The target is the protein DsrB from Enterobacterales, or possibly one domain of it: MKLHERVTVKTDGGPRRIGTIQAIEEFSEGVMYLVALDEYPTGIWFFNETSHPDGIFVEPLTEPAK

We start from an antibody Fv with these heavy and light chains: VH: QVQLQESGPGLVKPSETLSLTCTVSGGSIGFGALYWGWIRQPPGKGLEWIGSINASGSTNYNPSLKSRVTISVDTSKNQFSLKMNSMTAADTAVYYCARELEVDFDGSLDRLSYLFNYWGQGTLVTVSS VL: QSALTQPPSVSGAPGQRVAISCTGSSANIGAGNYVHWYQQLPRTAPKLLIYGNKRRASGVPDRFSGSQSGTSASLVITGLQPEDEADYFCQSQDSSTGELVFGTGTKVTVL

Predicted structure:
């Protein structure tokens, strides 16, 4: 995922929220994304954990390939 | 890679006002909703959070210091600043600026966490008559 | 008191395991707030080491690990190395005030 890409974010108790990536930080155990959510444009960092399927919070809005 | 550098006087007289500036390079202070923090460390002692600010000017302050602290941001210069009134000898410390991340680790959107992932080198401020 | 409590010092020989406790209260760690850890080498600024209780910052070796239970957190260093000699600080936040709180600090000495 790249800067300015439109994404969906997994949150508790509701549909995935839509936002825009504003920054990316690589960590030993995964990647942290600053996402300006459409309803929270100040931005929040979400973490995608490399080794845990349930630890993937941020995904591309448009799915790859047909 | 974001870099932060503190600048300002190293000596302040008692009762006077401290003014420090942090210059950010390798990234924009106004890009996204990043927080920027001030932390201090008295010589040989621990760390104390002073306060934080984002690019829109929203601030959070340590309740014990709030009455004499003002943090401000100047996005055109890529800087944020600390002003602390009524300095005393107890305020002698190394002052750090840092980039602060607001993180949601569990998707709750209710329980946000704050951490400091890049720090300046620090500047010693001595309060002495 | 708004600080998290840490032992003032711990020590170990190279290759040994040391553990650093970080004791909070129901208002901070016990409220479910995450704990972060910083390493401060002599005469340098603190550096993020562990975040979100257990995750390692970029470039941090896997001999560093963190955990949280109840009102306390722990940083463990296995395979202790001479370069691990530093001060270590935990950090969390107070749910009632929003105050960001640091631990009292622990000096790790490598014998």
């Amino acid at each position: 995922m790249k800067l300015h890409e439109r994404v969906t974010v997994k949150t508790d108790g509701g549909p995935r929220r839509i936002g825009t990536i504003q920054a990316i930080e690589e960590f030993s155990e995964g990647v942290m994304y600053l996402v300006a959510l459409d309803e929270y444009p100040t931005g929040i960092w979400f973490f995608n954990e490399t080794s845990h399927p349930d630890g993937i919070f941020v995904e591309p809005l448009t799915e790859p390939a047909k | 890679q974001v870099q932060l550098q503190e600048s300002g006087p190293g000596l302040v007289k008692p009762s006077e006002t401290l003014s420090l500036t942090c210059t950010v390079s390798g990234g924009s202070i106004g890009f996204g909703a990043l927080y920027w923090g001030w932390i201090r460390q008295p010589p040989g002692k621990g760390l104390e959070w002073i306060g934080s600010i984002n690019a829109s000017g929203s601030t959070n302050y340590n309740p014990s210091l709030k009455s004499r602290v003002t943090i401000s941001v100047d996005t055109s210069k890529n800087q944020f600043s600390l002003k602390m009134n009524s300095m005393t000898a107890a305020d002698t410390a190394v002052y750090y600026c840092a980039r602060e991340l607001e993180v949601d680790f569990d998707g709750s959107l209710d329980r946000l966490s704050y951490l400091f992932n890049y720090w300046g080198q620090g500047t010693l401020v001595t309060v002495s008559s | 008191q708004s600080a998290l409590t840490q032992p003032p010092s711990v020590s170990g020989a190279p290759g040994q395991r040391v553990a650093i406790s970080c004791t909070g209260s129901s208002a901070n760690i016990g409220a479910g707030n995450y704990v972060h850890w910083y390493q401060q080498l002599p005469r340098t600024a603190p550096k993020l080491l562990i975040y979100g209780n257990k995750r390692r910052a970029s470039g941090v070796p896997d001999r560093f690990s963190g955990s949280q239970s109840g009102t306390s957190a722990s940083l463990v260093i296995t395979g202790l190395q001479p370069e691990d000699e530093a001060d270590y600080f935990c950090q969390s936040q107070d749910s009632s005030t929003g105050e960001l709180v640091f631990g009292t600090g622990t000096k790790v000495t490598v014998l």

Numbering runs sequentially along each chain, without an antibody scheme. Binder residues are labelled heavy or light, and all others belong to the target. Nothing here has been made or tested, so every structure and binding effect is a prediction.

The site centres on a target strand running through Ile44, Trp45, Phe46 and Phe47. Nearby are Phe27 and Met32, along with the acidic Asp12, Glu25, Glu29 and Glu49. The heavy chain's CDR-H3 lies along that strand, while the light chain's CDR-L2 meets the region around Ser28. Each candidate is built on the best design so far, our working design, and compared with it.

## Heavy Leu112→Ser

From what the model says, heavy Leu112→Ser likely diminishes binding. This CDR-H3 leucine rests against the target's Ile44, and with serine the complex can no longer be placed reliably. A small polar group is probably a poor replacement for that hydrophobic contact, so we keep leucine.

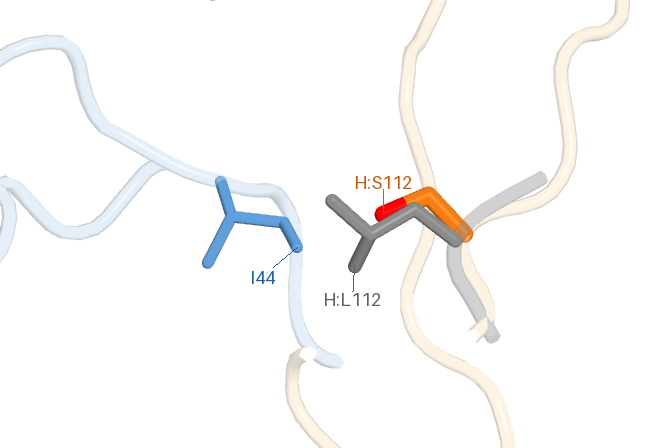
Heavy Leu112→Ser beside Ile44, with the old side chain gray, the new one orange and target residues blue. In every panel, a dashed line is a polar contact in that particular model; the text follows the consensus of the predictions, so the two can differ.

## Heavy Ala33→Lys

For heavy Ala33→Lys, the predicted consequence is a loss of binding. The alanine, in CDR-H1, sits against Thr42 and Gly43 and makes a backbone hydrogen bond with Thr42. The lysine candidate has no dependable pose, so we can only infer that a long, charged side chain fits badly in these close quarters. Alanine stays.

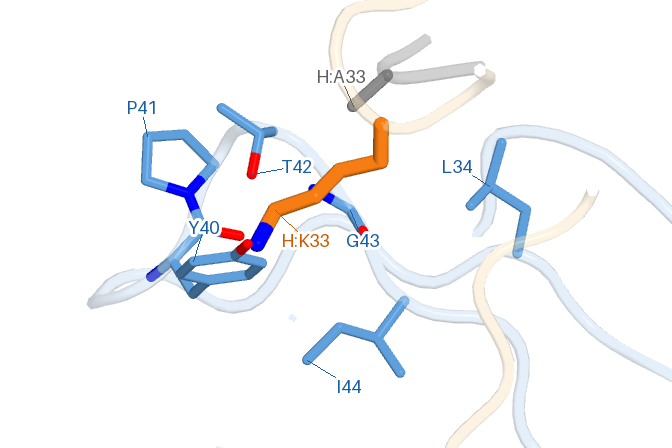
Heavy Ala33→Lys, laid onto the earlier design's pose, near the target's Tyr40, Thr42 and Gly43.

## Light Arg55→Phe

The binder with light Arg55→Phe is predicted to outbind the working design. In CDR-L2, the arginine contacts Phe47 and forms a salt bridge with Glu49. Phenylalanine gives up that bridge but lies against Glu29, Phe47 and Glu49. Elsewhere, heavy Phe105 settles onto Met32 and Phe47, and the light Arg56 backbone gains a hydrogen bond to Ser28. Aromatic packing seems to be worth more here than the charge pair, and we carry phenylalanine forward.

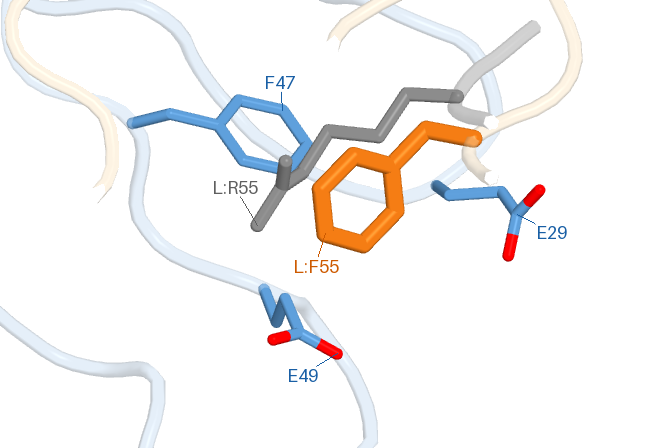
Light Arg55→Phe with the target's Glu29, Phe47 and Glu49.

## Heavy Val103→Ile/Ser108→Asn

Heavy Val103→Ile/Ser108→Asn renders the binder less potent in the prediction. Both positions are in CDR-H3. Isoleucine meets Met32 and Trp45 just as valine does, and asparagine, like serine, only grazes Asp12. These contacts don't explain the loss, and we cannot assign it to either substitution. We drop both.

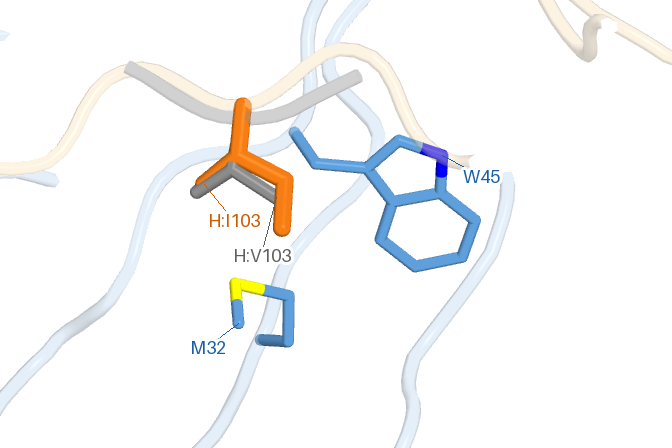
Heavy Val103→Ile with the target's Met32 and Trp45.

## Light Phe55→Pro

Grafting light Phe55→Pro onto the working design greatly loosens its modelled grip. Proline still reaches Glu29 and Phe47, but loses Glu49. Next door, the light Arg56 backbone loses a hydrogen bond to Glu29, although heavy Asn117 gains one to Glu25. Proline removes the broad aromatic face and restricts the backbone, which may unsettle CDR-L2. We keep phenylalanine.

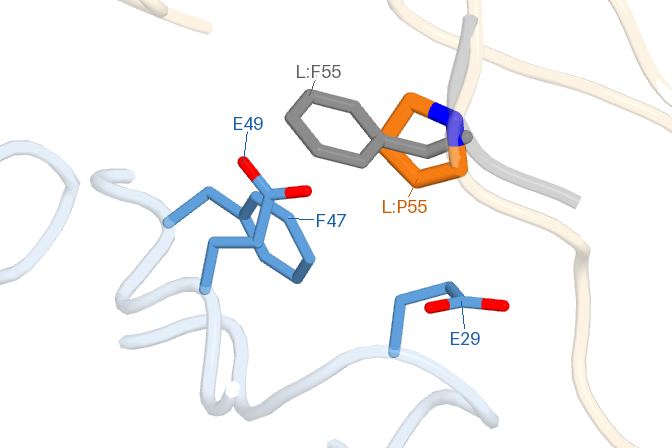
Light Phe55→Pro with the target's Glu29, Phe47 and Glu49.

## Heavy Gly107→Tyr

According to the model, heavy Gly107→Tyr likely diminishes binding sharply. This CDR-H3 glycine makes a backbone hydrogen bond with Asp12, and with tyrosine no trustworthy pose emerges. There may be no room for a side chain, or the loop may need a bend that glycine adopts most easily. Glycine remains.

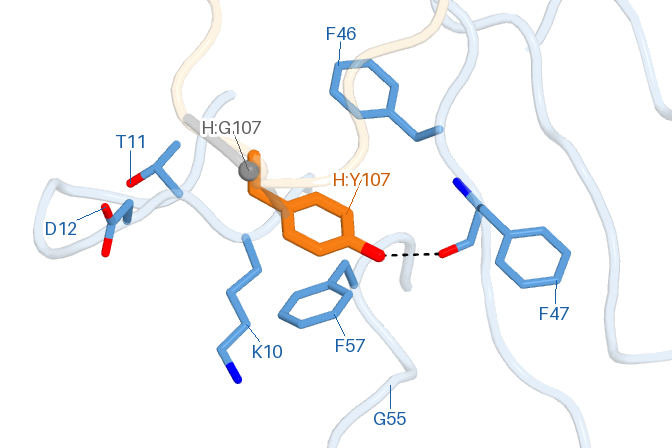
Heavy Gly107→Tyr near the target's Lys10, Thr11, Asp12 and Phe57.

## Heavy Tyr118→His

With heavy Tyr118→His, the computed result is a loss of binding. At the end of CDR-H3, either ring makes only glancing contact with Glu25, and this candidate even adds a hydrogen bond from heavy Asn117 to that glutamate. The contacts leave the decline unexplained. We retain tyrosine.

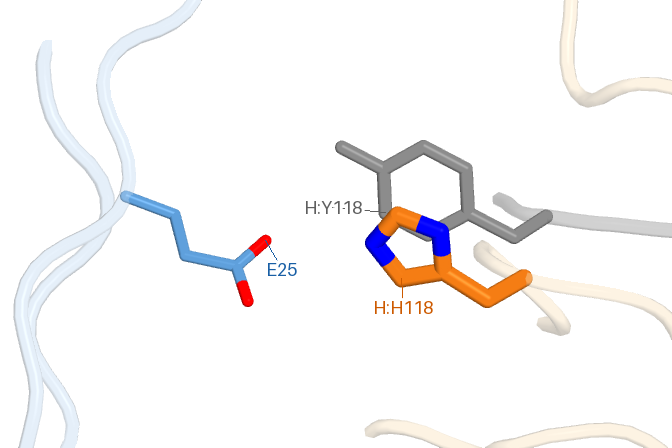
Heavy Tyr118→His beside the target's Glu25.

## Heavy Asp104→Asn/Asp106→Ser

The binder with heavy Asp104→Asn/Asp106→Ser is expected to underperform the working design by a wide margin. In CDR-H3, heavy Asp104 pairs its backbone with Trp45 and leans on Phe46, while heavy Asp106 just brushes Asp12 and Phe57. With both replaced, the pose becomes uncertain. This candidate alone cannot tell us which substitution matters, and we keep neither.

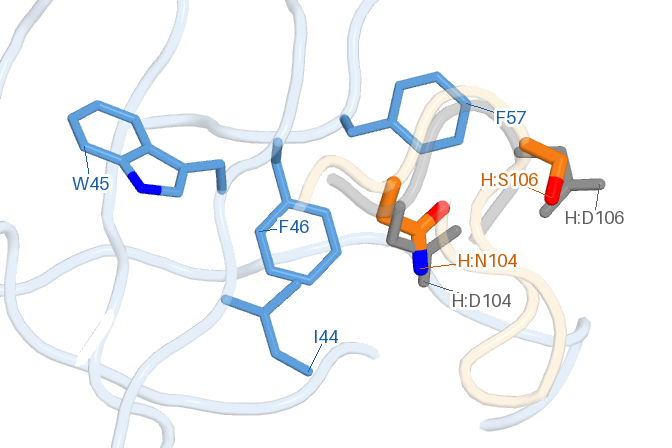
Heavy Asp104→Asn/Asp106→Ser with the target's Ile44, Trp45, Phe46 and Phe57.

## Light Ser58→Thr

Light Ser58→Thr renders the binder neither clearly more nor less potent in the model. The CDR-L2 serine skims Ser28, and threonine skims Glu26 and Phe27 as well. An extra methyl group at the edge of the interface apparently adds little, so serine stays.

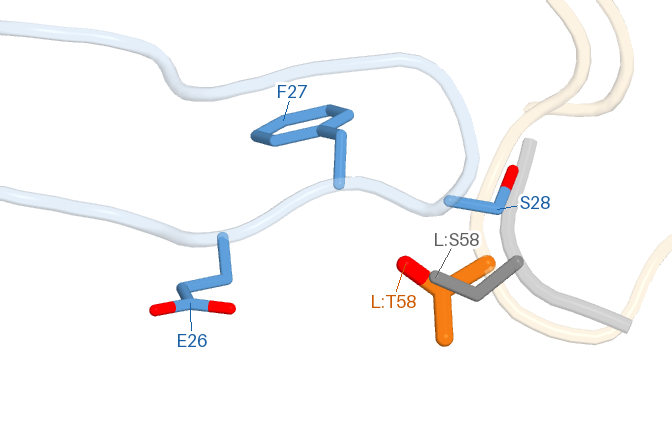
Light Ser58→Thr with the target's Glu26, Phe27 and Ser28.

## Heavy Gly107→Ser

Grafting heavy Gly107→Ser onto the working design severely loosens its predicted grip. Where glycine bonds to the Asp12 backbone, serine leaves us without a reliable pose. Serine is small, so tyrosine's bulk is probably not the whole story, and even a short side chain may disturb this turn. We keep glycine.

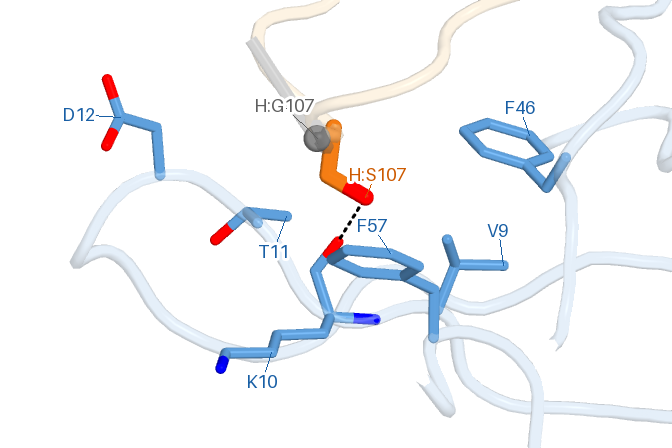
Heavy Gly107→Ser near the target's Lys10, Thr11, Asp12 and Phe46.

## Heavy Gly107→Glu

From what the model says, heavy Gly107→Glu likely reduces binding a great deal. Again, glycine's backbone pairing with Asp12 gives way to an uncertain complex. Repulsion from Asp12 could contribute, but neutral residues fare badly too. The simplest inference is that this position needs glycine's size or backbone freedom, and we leave it alone.

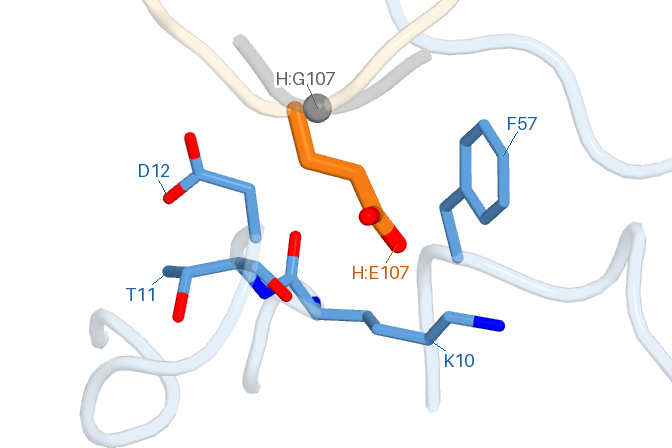
Heavy Gly107→Glu near the target's Lys10, Thr11, Asp12 and Phe57.

## Heavy Asp104→Asn

For heavy Asp104→Asn on its own, the predicted effect is a loss of binding. Asparagine keeps the Trp45 backbone bond and the Phe46 contact, and adds a backbone bond with Phe47. However, heavy Leu109 comes away from Phe46, which may outweigh that addition. The loss is milder than with the earlier pair, suggesting that heavy Asp106→Ser adds to the damage there. Aspartate stays.

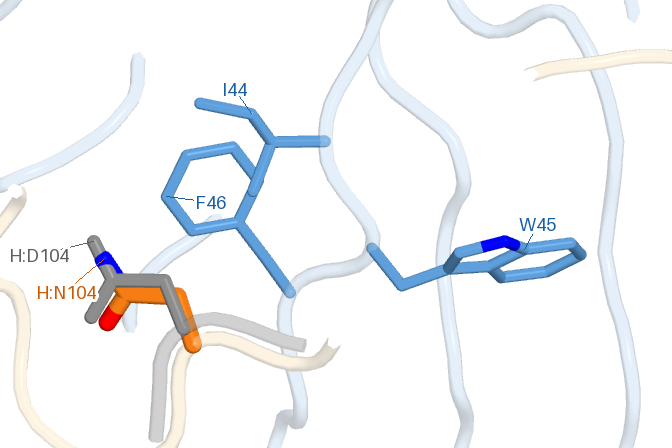
Heavy Asp104→Asn with the target's Ile44, Trp45 and Phe46.

## Heavy Glu102→Arg

The binder with heavy Glu102→Arg is predicted to outbind the working design by a large margin. The CDR-H3 glutamate makes a backbone hydrogen bond with Trp45, whereas arginine hardly reaches that residue, so direct contacts don't account for the gain. One possibility is that exchanging a negative charge for a positive one suits this acidic target. Arginine joins the working design.

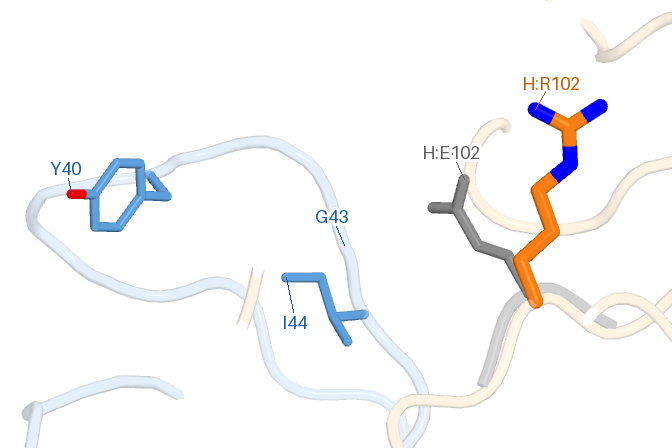
Heavy Glu102→Arg near the target's Tyr40, Gly43 and Ile44.

## Light Ser58→Asn

Light Ser58→Asn leaves the binder about equally potent in the calculation. Serine has only a faint contact with Ser28, while asparagine hydrogen-bonds to the backbone of Glu26 and Ser28 and rests on Phe27. Why no gain? Perhaps the new bonds merely replace bonds to water. We stay with serine.

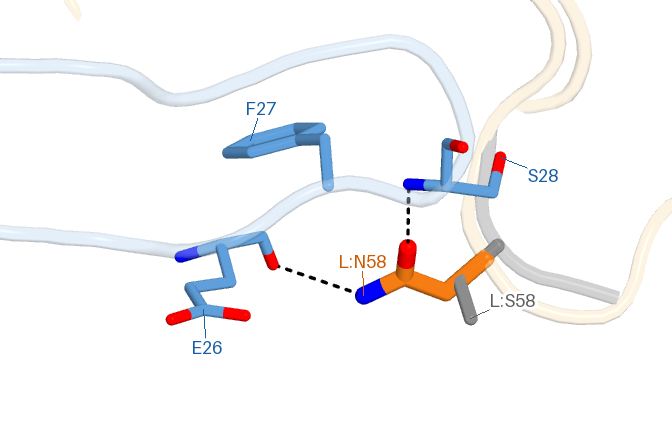
Light Ser58→Asn with the target's Glu26, Phe27 and Ser28.

## Heavy Asp104→Gly/light Tyr51→Val

Grafting heavy Asp104→Gly/light Tyr51→Val onto the working design improves its predicted grip. Glycine keeps the Trp45 backbone bond but gives up Phe46. In the light framework, tyrosine contacts Phe27, Met32 and Phe47, and valine retains only Phe27.

Meanwhile, heavy Arg102 gains a hydrogen bond to the Gly43 backbone, and heavy Leu112 comes back against Ile44. Less favorably, heavy Asp110 approaches the like-charged Asp12, and light Arg56 loses its backbone bond to Ser28. Smaller side chains may let the interface settle differently, but we cannot credit either substitution separately. Both go forward.

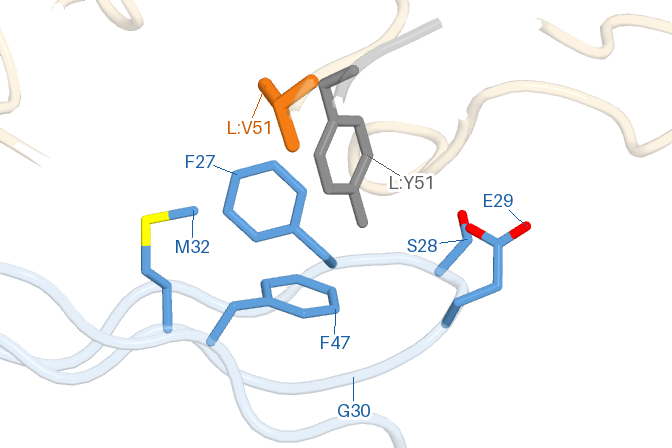
Light Tyr51→Val near the target's Phe27, Met32 and Phe47.

## Light Phe55→Tyr

By the model's account, light Phe55→Tyr likely has little effect on binding. Both rings lie against Phe47 and Glu49, and tyrosine's hydroxyl adds a hydrogen bond to Glu49. The shared ring appears to do the useful work, so phenylalanine remains.

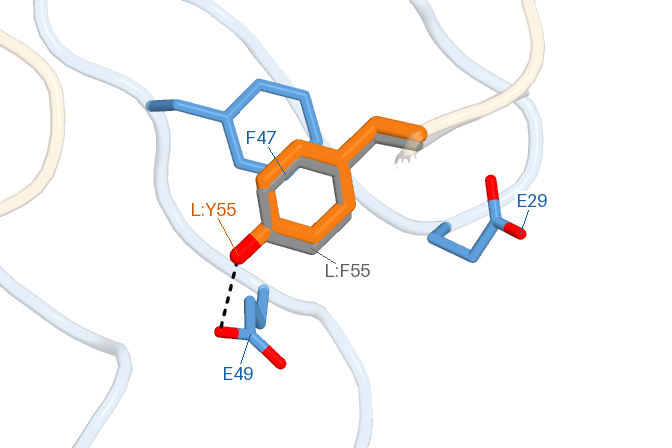
Light Phe55→Tyr with the target's Glu29, Phe47 and Glu49.

## Heavy Gly32→Tyr

For heavy Gly32→Tyr, the computed outcome is no real difference in binding. Either residue at this CDR-H1 position scarcely meets Thr42. Heavy Tyr35 gains contact with Thr42, while heavy Arg102 loses its bond to the Gly43 backbone, and these shifts may offset each other. We keep glycine.

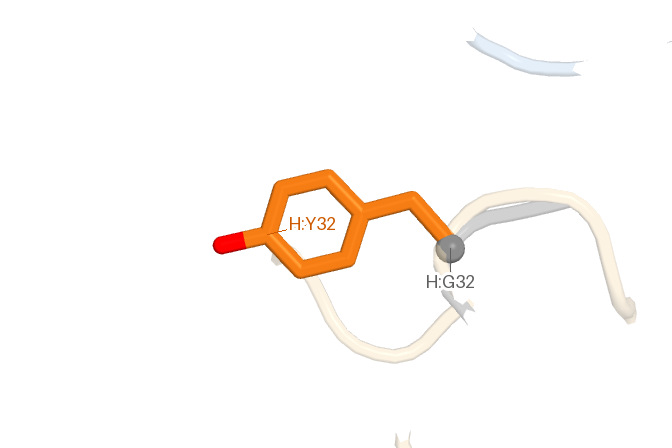
Heavy Gly32→Tyr, with no target residue close enough to be drawn.

## What the predictions favor

Our best design carries heavy Glu102→Arg/Asp104→Gly and light Tyr51→Val/Arg55→Phe. It has a confidently modelled interface and is predicted to bind far better than the starting design.

Here is its sequence: VH: QVQLQESGPGLVKPSETLSLTCTVSGGSIGFGALYWGWIRQPPGKGLEWIGSINASGSTNYNPSLKSRVTISVDTSKNQFSLKMNSMTAADTAVYYCARELRVGFDGSLDRLSYLFNYWGQGTLVTVSS VL: QSALTQPPSVSGAPGQRVAISCTGSSANIGAGNYVHWYQQLPRTAPKLLIVGNKFRASGVPDRFSGSQSGTSASLVITGLQPEDEADYFCQSQDSSTGELVFGTGTKVTVL

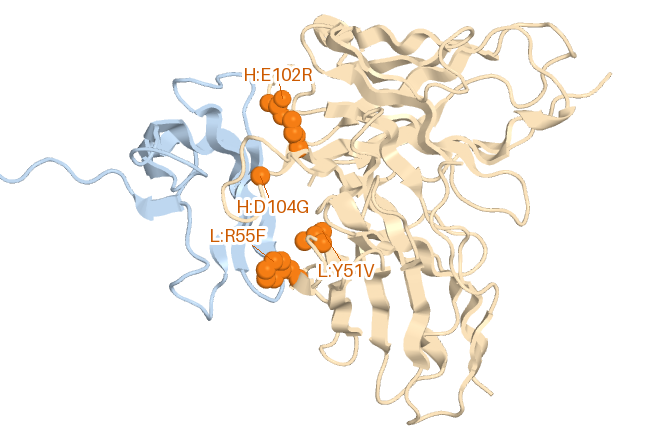
The final complex, with the target pale blue, the binder pale orange and side chains that differ from the start as orange spheres.

So what does DsrB want? The predictions favor a CDR-H3 that pairs its backbone with Trp45, here through heavy Arg102 and Gly104, and covers the surrounding surface with hydrophobic side chains. Heavy Leu101 and Val103 meet Trp45, heavy Phe105 covers Met32 and Phe47, heavy Leu109 meets Phe46, and heavy Leu112 meets Ile44. Of these hydrophobic positions, only heavy 112 is tested alone.

The clearest preferences are arginine over glutamate at heavy 102, glycine at heavy 107 beside Asp12, and an aromatic ring at light 55 against Phe47. Glycine at heavy 104 and valine at light 51 are favored as a pair. Salt bridges from heavy Arg99 to Glu25 and from light Arg56 to Glu29 persist, though neither arginine is varied.

The predictions argue against adding a side chain at heavy 107, and against proline at light 55, lysine at heavy 33, asparagine at heavy 104, serine at heavy 112 and histidine at heavy 118. Extra hydrogen bonds at light 55 and 58 bring no clear predicted gain, so favor good hydrophobic fit and an undisturbed backbone pairing over added polar contacts at the rim.